Designing a nanobody against an acylphosphatase

Our target is an acylphosphatase from Hyphomicrobiales, a small enzyme of the kind that hydrolyses acyl phosphates. The site spans a helix, neighbouring strands and adjoining loops, and it mixes hydrophobic, polar and charged side chains.

The target sequence is: MSVDLFAFHVRITGKVQGVSYRAWTRDEAVQLGLTGWVRNEGDGSVSALIVGTSKSTSAMLERLWDGPSGSKVRAVDPQAIILDRALDGFVIADTV

The starting nanobody, our first baseline, is: EVQLVESGGGLVQPGGSLRLSCAASGVDSSRTSPGWFRQAPGKGREFVATHSLFDGEVRTNYADSVKGRFTISRDNAGNSVYLQMNSLRAEDTAVYYCLFVRTRRGAAGSSGYYWGQGTQVTVSS

In silico complex, binder last:
């Protein structure tokens, strides 16, 4: 039995910067066994790449609506993408 | 229970057209970002098209191999999504799957996205 890896690029908008949303996101992703990254964007949104099993990515997409205390998530906009290999770990990436 | 059922596949000659449908039940398609993926025998699942939100705007995106030939569309009144496939080629032969990804928070225990069961498209002379 093979396990397919699924990948989503996700944009999260709302009050999501300056409220520990990236650290919270990393911790949730690690708990679910996901790889990828999360970063702040210059426009005030948060972007993430989540990679993992169907169960883990599905669960993560729902959790992203929660966020830590002090956040207010307005939208979670996922886009399914193709990755040809697994990534290492889940990291907080620098704002570009 | 959420179910997605694809239909409209079949056998077609190169250069022909097919229109795939994906009918949803148990989920409101207007609260999702739908897409189509495909899987050729012995290969992994490949992105085809999405009708998704990005930066709060609706966007359609296509794999380079199908751009200009395939068109994704949706009919929220009919709770359905479509893929119009024109100028079909042998390399388009695959099982086609629809995907609905939630754009609104689901109930406790809900999936973040749902796959259909697939419909076969065969392009052969």
């Amino acid at each position: 039995m093979s396990v397919d890896l699924f990948a989503f690029h996700v944009r999260i908008t709302g009050k999501v910067q300056g409220v520990s949303y990236r650290a919270w996101t990393r911790d949730e992703a690690v708990q679910l066994g996901l790889t990828g990254w999360v970063r702040n964007e210059g426009d005030g949104s948060v972007s993430a790449l989540i990679v993992g099993t169907s169960k883990s990515t599905s669960a993560m997409l729902e959790r992203l609506w929660d966020g830590p205390s002090g956040s207010k998530v307005r939208a979670v906009d996922p886009q399914a993408i193709i990755l040809d290999r697994a990534l290492d770990g889940f990291v907080i990436a620098d704002t570009v | 229970e959420v179910q997605l059922v694809e239909s409209g596949g079949g056998l077609v000659q190169p250069g022909g057209s097919l229109r795939l449908s994906c009918a949803a039940s148990g989920v409101d398609s207007s609260r999702t970002s739908p897409g189509w993926f495909r899987q050729a025998p012995g290969k992994g699942r490949e992105f085809v098209a999405t009708h998704s939100l990005f930066d709060g705007e609706v966007r359609t995106n296509y794999a380079d191999s199908v751009k200009g030939r395939f068109t994704i569309s949706r009919d929220n009144a009919g709770n359905s999504v479509y893929l119009q496939m024109n100028s079909l080629r042998a390399e388009d032969t695959a099982v086609y799957y629809c995907l609905f990804v939630r754009t609104r928070r689901g109930a406790a225990g809900s999936s973040g996205y749902y796959w259909g069961q697939g419909t076969q498209v065969t392009v052969s002379s």

Numbering runs sequentially along each chain rather than by an antibody scheme, and every substitution is in the binder. All structures here are predicted, and every outcome is computed from them, not measured.

Trial 1 changes valine 101 to isoleucine in CDR3, where the valine rests against the target's Phe8 and Pro78. The modelled interface improves, and this becomes the baseline. Isoleucine keeps those partners, while the binder's framework Phe47 gains contact with target Ala80. The extra carbon probably fills this hydrophobic patch more fully.

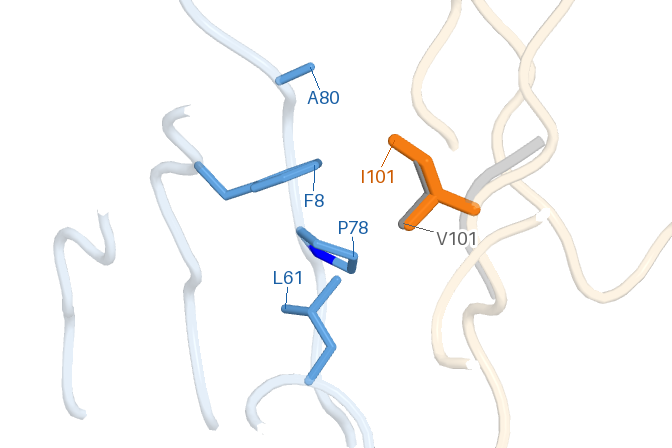
Valine 101 (old side chain, gray) to isoleucine (new, orange), with target Phe8, Leu61, Pro78 and Ala80 in blue. In every panel, a dashed line is a polar contact in that particular model; a bond that most other predictions lack is treated as absent in the text.

Trial 2 takes serine 52 to valine in CDR2 and serine 111 to arginine in CDR3. The first serine grazes target Pro78 and Gln79, the second target Ser58 and Glu62. The variant is predicted to bind more weakly, and the baseline stays. It cannot be placed reliably on the target, so no contacts explain the loss.

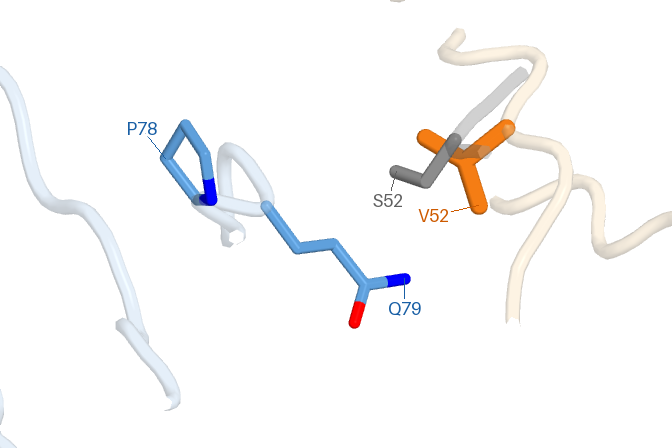
Serine 52 to valine, beside target Pro78 and Gln79.

Trial 3 changes serine 52 to isoleucine, along with arginine 104 to lysine in CDR3, where the arginine brushes target Glu62 and Trp65. The predicted effect is strongly negative, and neither is kept. Placement is again uncertain. With the previous trial, this hints that position 52 has little room for a branched side chain, though neither trial isolates it.

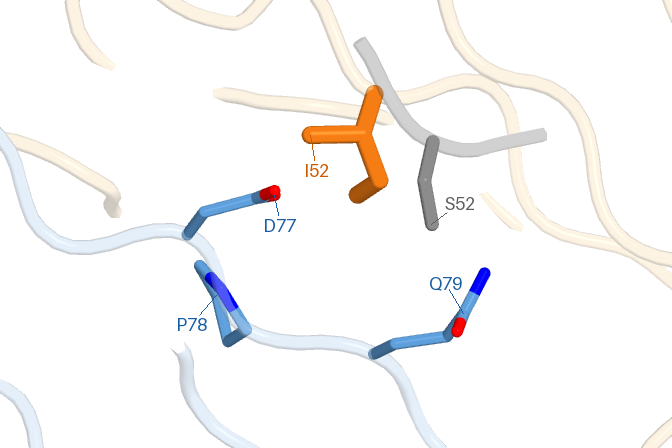
Serine 52 to isoleucine, beside target Asp77, Pro78 and Gln79.

Trial 4 revisits the lightly engaged serines, with serine 52 to glycine and serine 111 to leucine. The pair is predicted to be neutral, so the baseline stands. Glycine makes no lasting contact, and leucine only skims target Ser58 and Glu62. Apparently little is lost or gained.

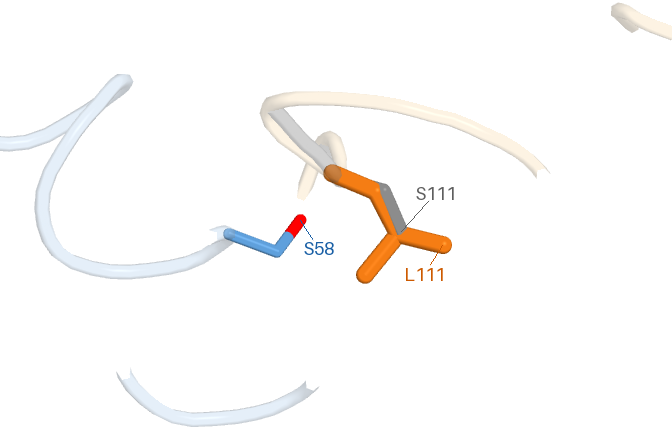
Serine 111 to leucine, near target Ser58.

Trial 5 changes isoleucine 101 to phenylalanine, arginine 105 to lysine, glycine 106 to aspartate and serine 111 to asparagine, all in CDR3. The isoleucine covers target Phe8 and Pro78. The arginine lies against target Trp65 and forms a salt bridge with target Asp66, while the glycine's backbone hydrogen-bonds to target Glu62. The modelled interface deteriorates sharply, and the set is dropped. No dependable arrangement emerges, perhaps because several anchors are disturbed together.

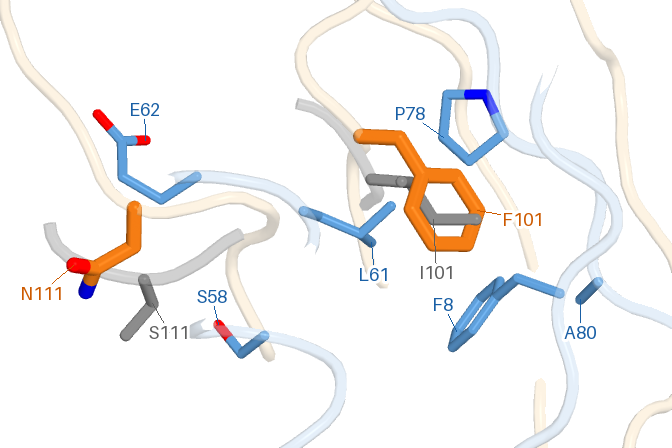
Isoleucine 101 to phenylalanine and serine 111 to asparagine, among target Phe8, Ser58, Glu62 and Pro78.

Trial 6 combines arginine 59 to tyrosine in CDR2 with threonine 103 to isoleucine, serine 110 to asparagine and serine 111 to lysine in CDR3. The old contacts are faint: arginine with target Gln79, threonine with target Trp65 and Val76, and the serines with the target's helix. The combination is predicted to be deleterious and is set aside. Its position on the target is unresolved, and so is the cause.

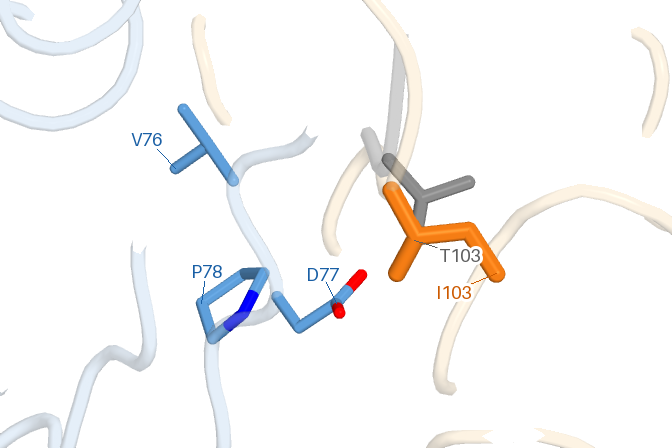
Threonine 103 to isoleucine, near target Val76, Asp77 and Pro78.

Trial 7 changes arginine 104 to serine and serine 111 to aspartate, both at the fringe of the interface near target Glu62. This variant is predicted to bind more tightly and becomes the baseline. The new residues remain peripheral, but binder Arg105 gains a hydrogen bond to the backbone of target Trp65. The benefit may be indirect, through the way CDR3 settles.

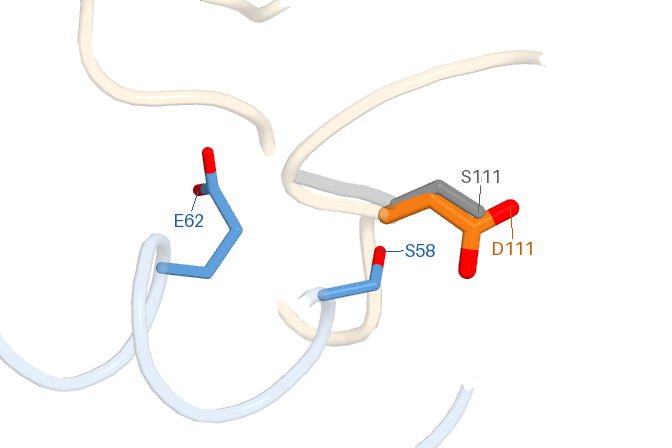
Serine 111 to aspartate, near target Ser58 and Glu62.

Trial 8 makes one CDR3 substitution, arginine 102 to proline. The arginine forms a salt bridge with target Glu62. The modelled interface deteriorates greatly, so arginine stays. Proline merely grazes target Leu61 and Pro78, and the nanobody shifts, gaining some contacts but losing those of its Arg45 with target Asp4 and Phe6. Losing the charge pair probably matters, and proline may also distort the loop.

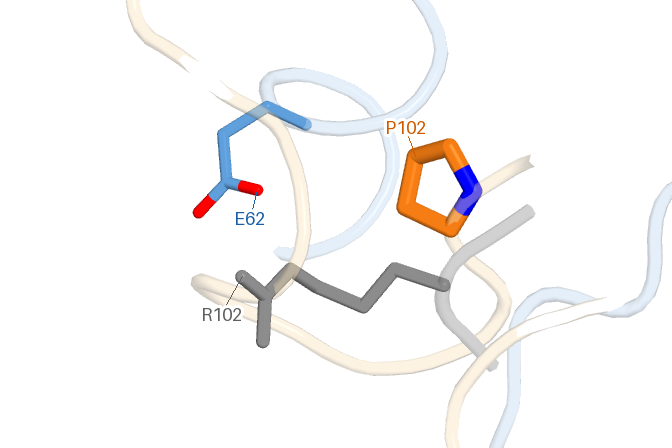
Arginine 102 to proline, with target Glu62.

Trial 9 changes aspartate 55 to serine in CDR2 and tyrosine 113 to phenylalanine in CDR3. The aspartate touches target Arg11. The tyrosine nestles among target Phe8, Ser54, Thr57, Ser58 and Leu61, its side chain hydrogen-bonding to that Ser54 and Thr57. The predicted effect is negative, and the baseline holds. Phenylalanine retains much of the packing without the hydrogen bonds, and serine hardly reaches target Arg11. Either loss could contribute.

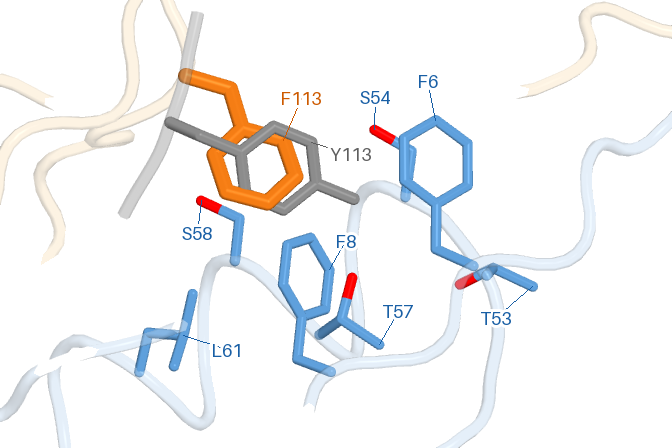
Tyrosine 113 to phenylalanine, among target Phe8, Ser54, Thr57, Ser58 and Leu61.

Trial 10 takes threonine 50 to tyrosine in CDR2 and glycine 106 to tryptophan. The threonine just reaches target Ala80, and the glycine's backbone bonds to target Glu62. This variant is predicted to bind far more weakly and is discarded. It has no reliable placement, plausibly because one or both large rings crowd their surroundings.

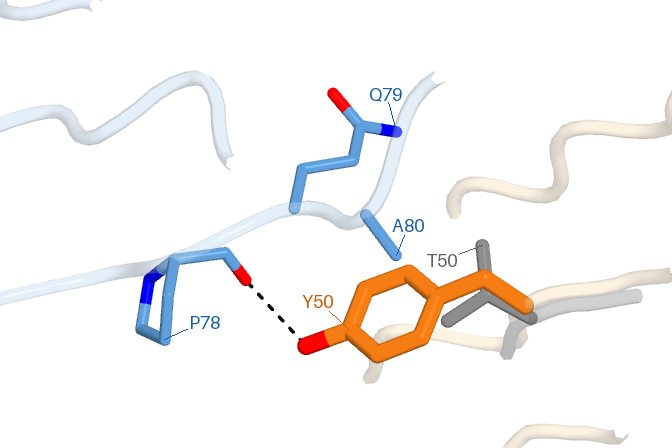
Threonine 50 to tyrosine, beside target Pro78, Gln79 and Ala80.

Trial 11 changes leucine 53 to asparagine in CDR2 and serine 104 to tyrosine. The leucine has no persistent target contact, and the serine skims target Glu62 and Trp65. The pair is predicted to be beneficial and joins the baseline. Asparagine remains unengaged and tyrosine only brushes target Trp65. Elsewhere, binder Phe47 and Thr50 settle against target Ile81 and Ala80 respectively, while binder Arg105 loses its added hydrogen bond. Better seating may explain the gain, since the new side chains' own contacts do not.

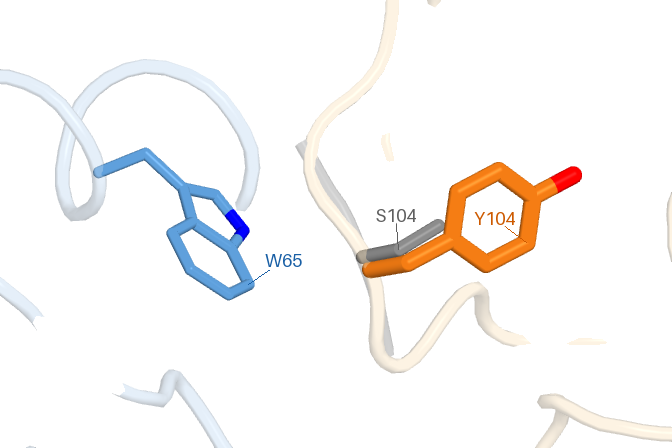
Serine 104 to tyrosine, near target Trp65.

Trial 12 changes glycine 106 to isoleucine and tyrosine 113 to leucine. The glycine bonds to target Glu62, and the tyrosine spans the target's Phe8 and helix. The modelled interface deteriorates, leaving the baseline unchanged. Isoleucine loses the glycine's bond. Leucine preserves most of the packing and a backbone bond to target Ser58, but none of the side-chain hydrogen bonds. The cost could come from either position.

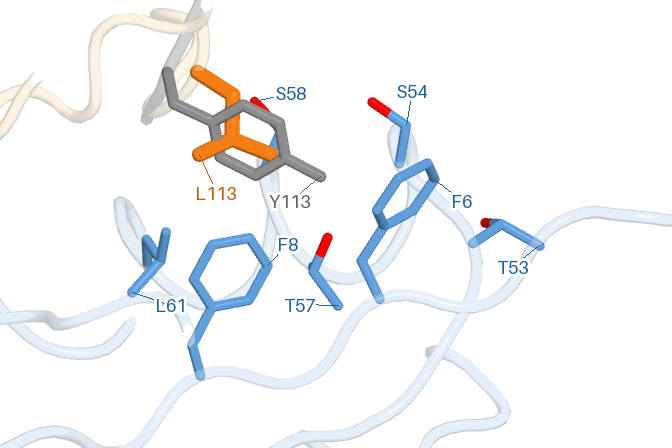
Tyrosine 113 to leucine, among target Phe8, Ser54, Thr57, Ser58 and Leu61.

Trial 13 pairs phenylalanine 54 to leucine in CDR2 with tyrosine 113 to aspartate. The phenylalanine leans on target Arg11 and Asp77, away from the tyrosine's patch. The predicted effect is strongly negative, and both are dropped. No trustworthy complex emerges. A short, charged side chain probably suits the surface around target Phe8 and Leu61 poorly.

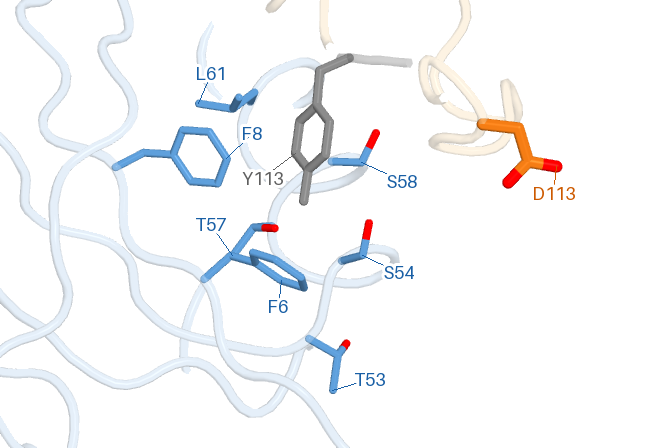
Tyrosine 113 to aspartate, overlaid on the baseline's pose, with target Phe8, Ser58 and Leu61.

Trial 14 combines glutamate 57 to isoleucine, at a CDR2 position without stable target contact, and arginine 102 to proline, at the salt bridge to target Glu62. The pair is predicted to be highly deleterious and is not kept. Isoleucine finds no partner, the salt bridge disappears, and binder Gly112 loses its bond to the backbone of target Ser58. Given trial 8, proline is the likely cause.

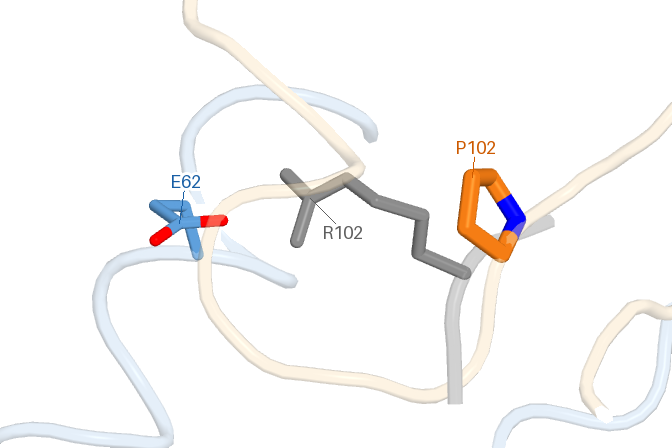
Arginine 102 to proline, beside target Glu62.

Trial 15 changes tyrosine 104 to methionine and tyrosine 113 to arginine. The former grazes target Trp65, while the latter sits against the target's Phe8 and helix. Binding is predicted to be much weaker, so the baseline remains. The complex is too uncertain to read, but as with aspartate, charge at position 113 is a reasonable suspect.

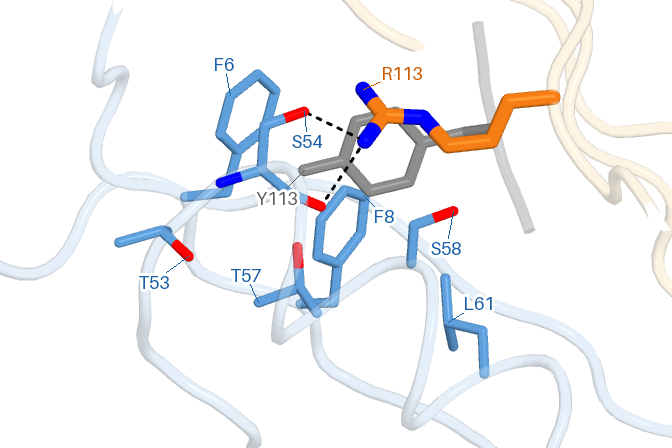
Tyrosine 113 to arginine, among target Phe8, Ser54, Ser58 and Leu61.

Trial 16 takes threonine 50 to methionine and tyrosine 113 to leucine. The threonine now rests on target Ala80, and the tyrosine holds its usual patch. The modelled interface deteriorates markedly, and neither is retained. Methionine spreads across target Pro78, Gln79 and Ala80, but leucine touches only target Ser58, and binder Gly106, Gly112 and Trp115 lose hydrogen bonds to the helix. Extra bulk against the strand may tip CDR3 away.

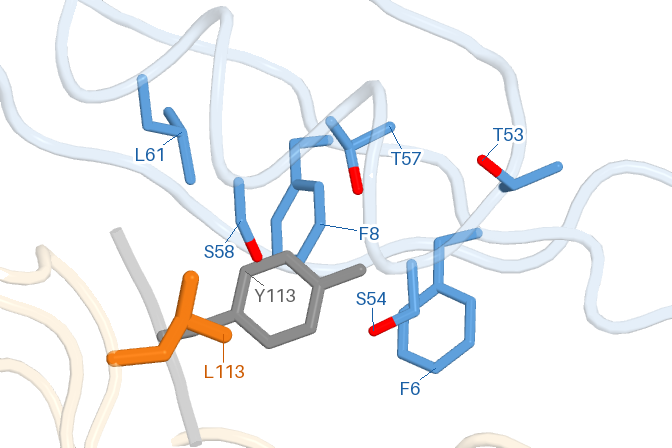
Tyrosine 113 to leucine, with target Phe6, Phe8, Ser54 and Ser58.

Trial 17 changes phenylalanine 54 to histidine and arginine 102 to histidine. The phenylalanine contacts target Arg11 and Asp77, and the arginine pairs with target Glu62. The predicted effect is large and negative, so the baseline stands. Placement is unreliable, but histidine, shorter and mostly uncharged, is unlikely to reproduce arginine's salt bridge.

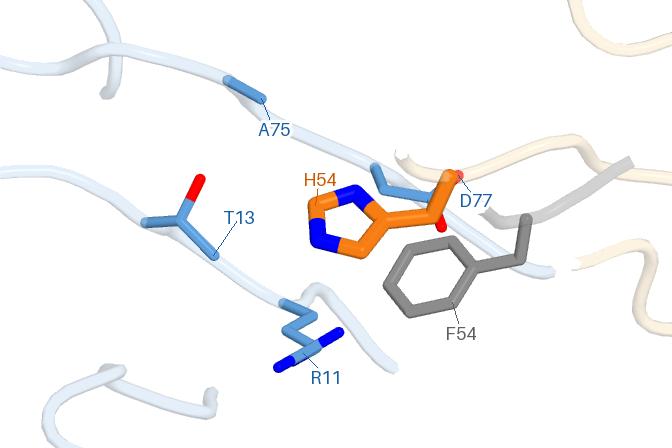
Phenylalanine 54 to histidine, near target Arg11, Thr13, Ala75 and Asp77.

Trial 18 changes phenylalanine 54 to valine, tyrosine 104 to tryptophan, glycine 112 to serine and tyrosine 113 to leucine. In order, the old residues lean on target Arg11 and Asp77, brush target Trp65, bond through the backbone to target Ser58, and span the target's Phe8 and helix. The variant is predicted to bind more tightly and becomes the baseline. Valine and tryptophan make only glancing contact. The new CDR3 serine hydrogen-bonds to target Ser58 and fits against it and target Leu61, while leucine holds target Phe8, Ser54 and Ser58. Binder Leu99 also reaches target Phe8, and binder Thr50 and Ile101 reach target Gln79. Since leucine 113 appeared in poorer variants earlier, its companions may compensate for the missing tyrosine, though none is isolated.

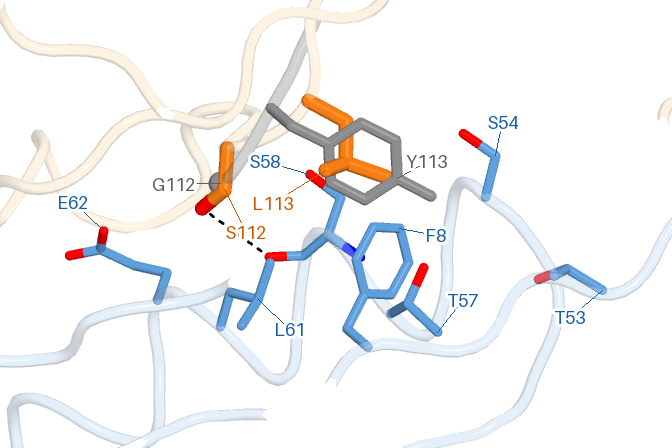
Tyrosine 113 to leucine and glycine 112 to serine, among target Phe8, Ser54, Ser58 and Leu61.

Trial 19 changes arginine 102 to lysine and aspartate 111 to tyrosine. The arginine pairs with target Glu62, and the aspartate lightly touches target Ser58. The pair is predicted to be strongly deleterious and is discarded. No dependable arrangement is found. Positive charge alone may not suffice at position 102, although the tyrosine could also be responsible.

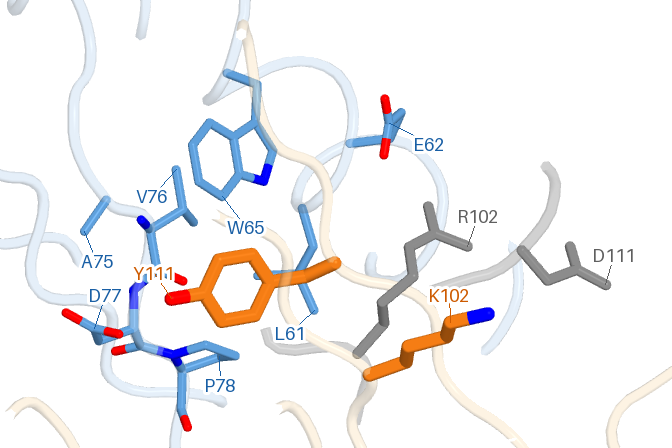
Aspartate 111 to tyrosine and arginine 102 to lysine, overlaid on the baseline's pose, with target Leu61, Glu62, Trp65 and Pro78.

The best design overall comes from trial 18 and is predicted to bind far more tightly than the starting nanobody. It carries Asn53, Val54, Ile101, Trp104, Asp111, Ser112 and Leu113.

Its sequence is: EVQLVESGGGLVQPGGSLRLSCAASGVDSSRTSPGWFRQAPGKGREFVATHSNVDGEVRTNYADSVKGRFTISRDNAGNSVYLQMNSLRAEDTAVYYCLFIRTWRGAAGSDSLYWGQGTQVTVSS

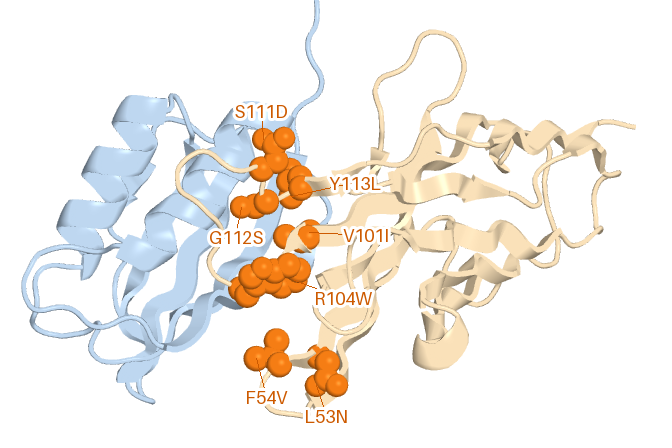
The whole final complex, with the target pale blue, the binder pale orange and side chains that differ from the start as orange spheres.

So what does this target want from a binder? The predictions favor hydrophobic cover for its strands and adjoining loop. Binder Ile101, the one gain tested alone, lies on target Phe8, Pro78 and Gln79. The binder's framework helps too, with Phe37 and Trp115 on target Phe6, and Phe47 on target Ala80 through Ile82.

Along the helix, the predictions favor binder arginines at 102 and 105, facing target Glu62 and Asp66, and glycine at 106 with its backbone bond. Position 113 suits an uncharged side chain that packs well: tyrosine with its hydrogen bonds, or leucine in the company of Ser112 and the other substitutions of trial 18. The binder's peripheral position 104 accepts quite different side chains.

Above all, the predictions favor leaving binder Arg102 in place. More tentatively, because the substitutions come in groups, they argue against charge at 113, larger residues at 50 and 106, and branched side chains at 52.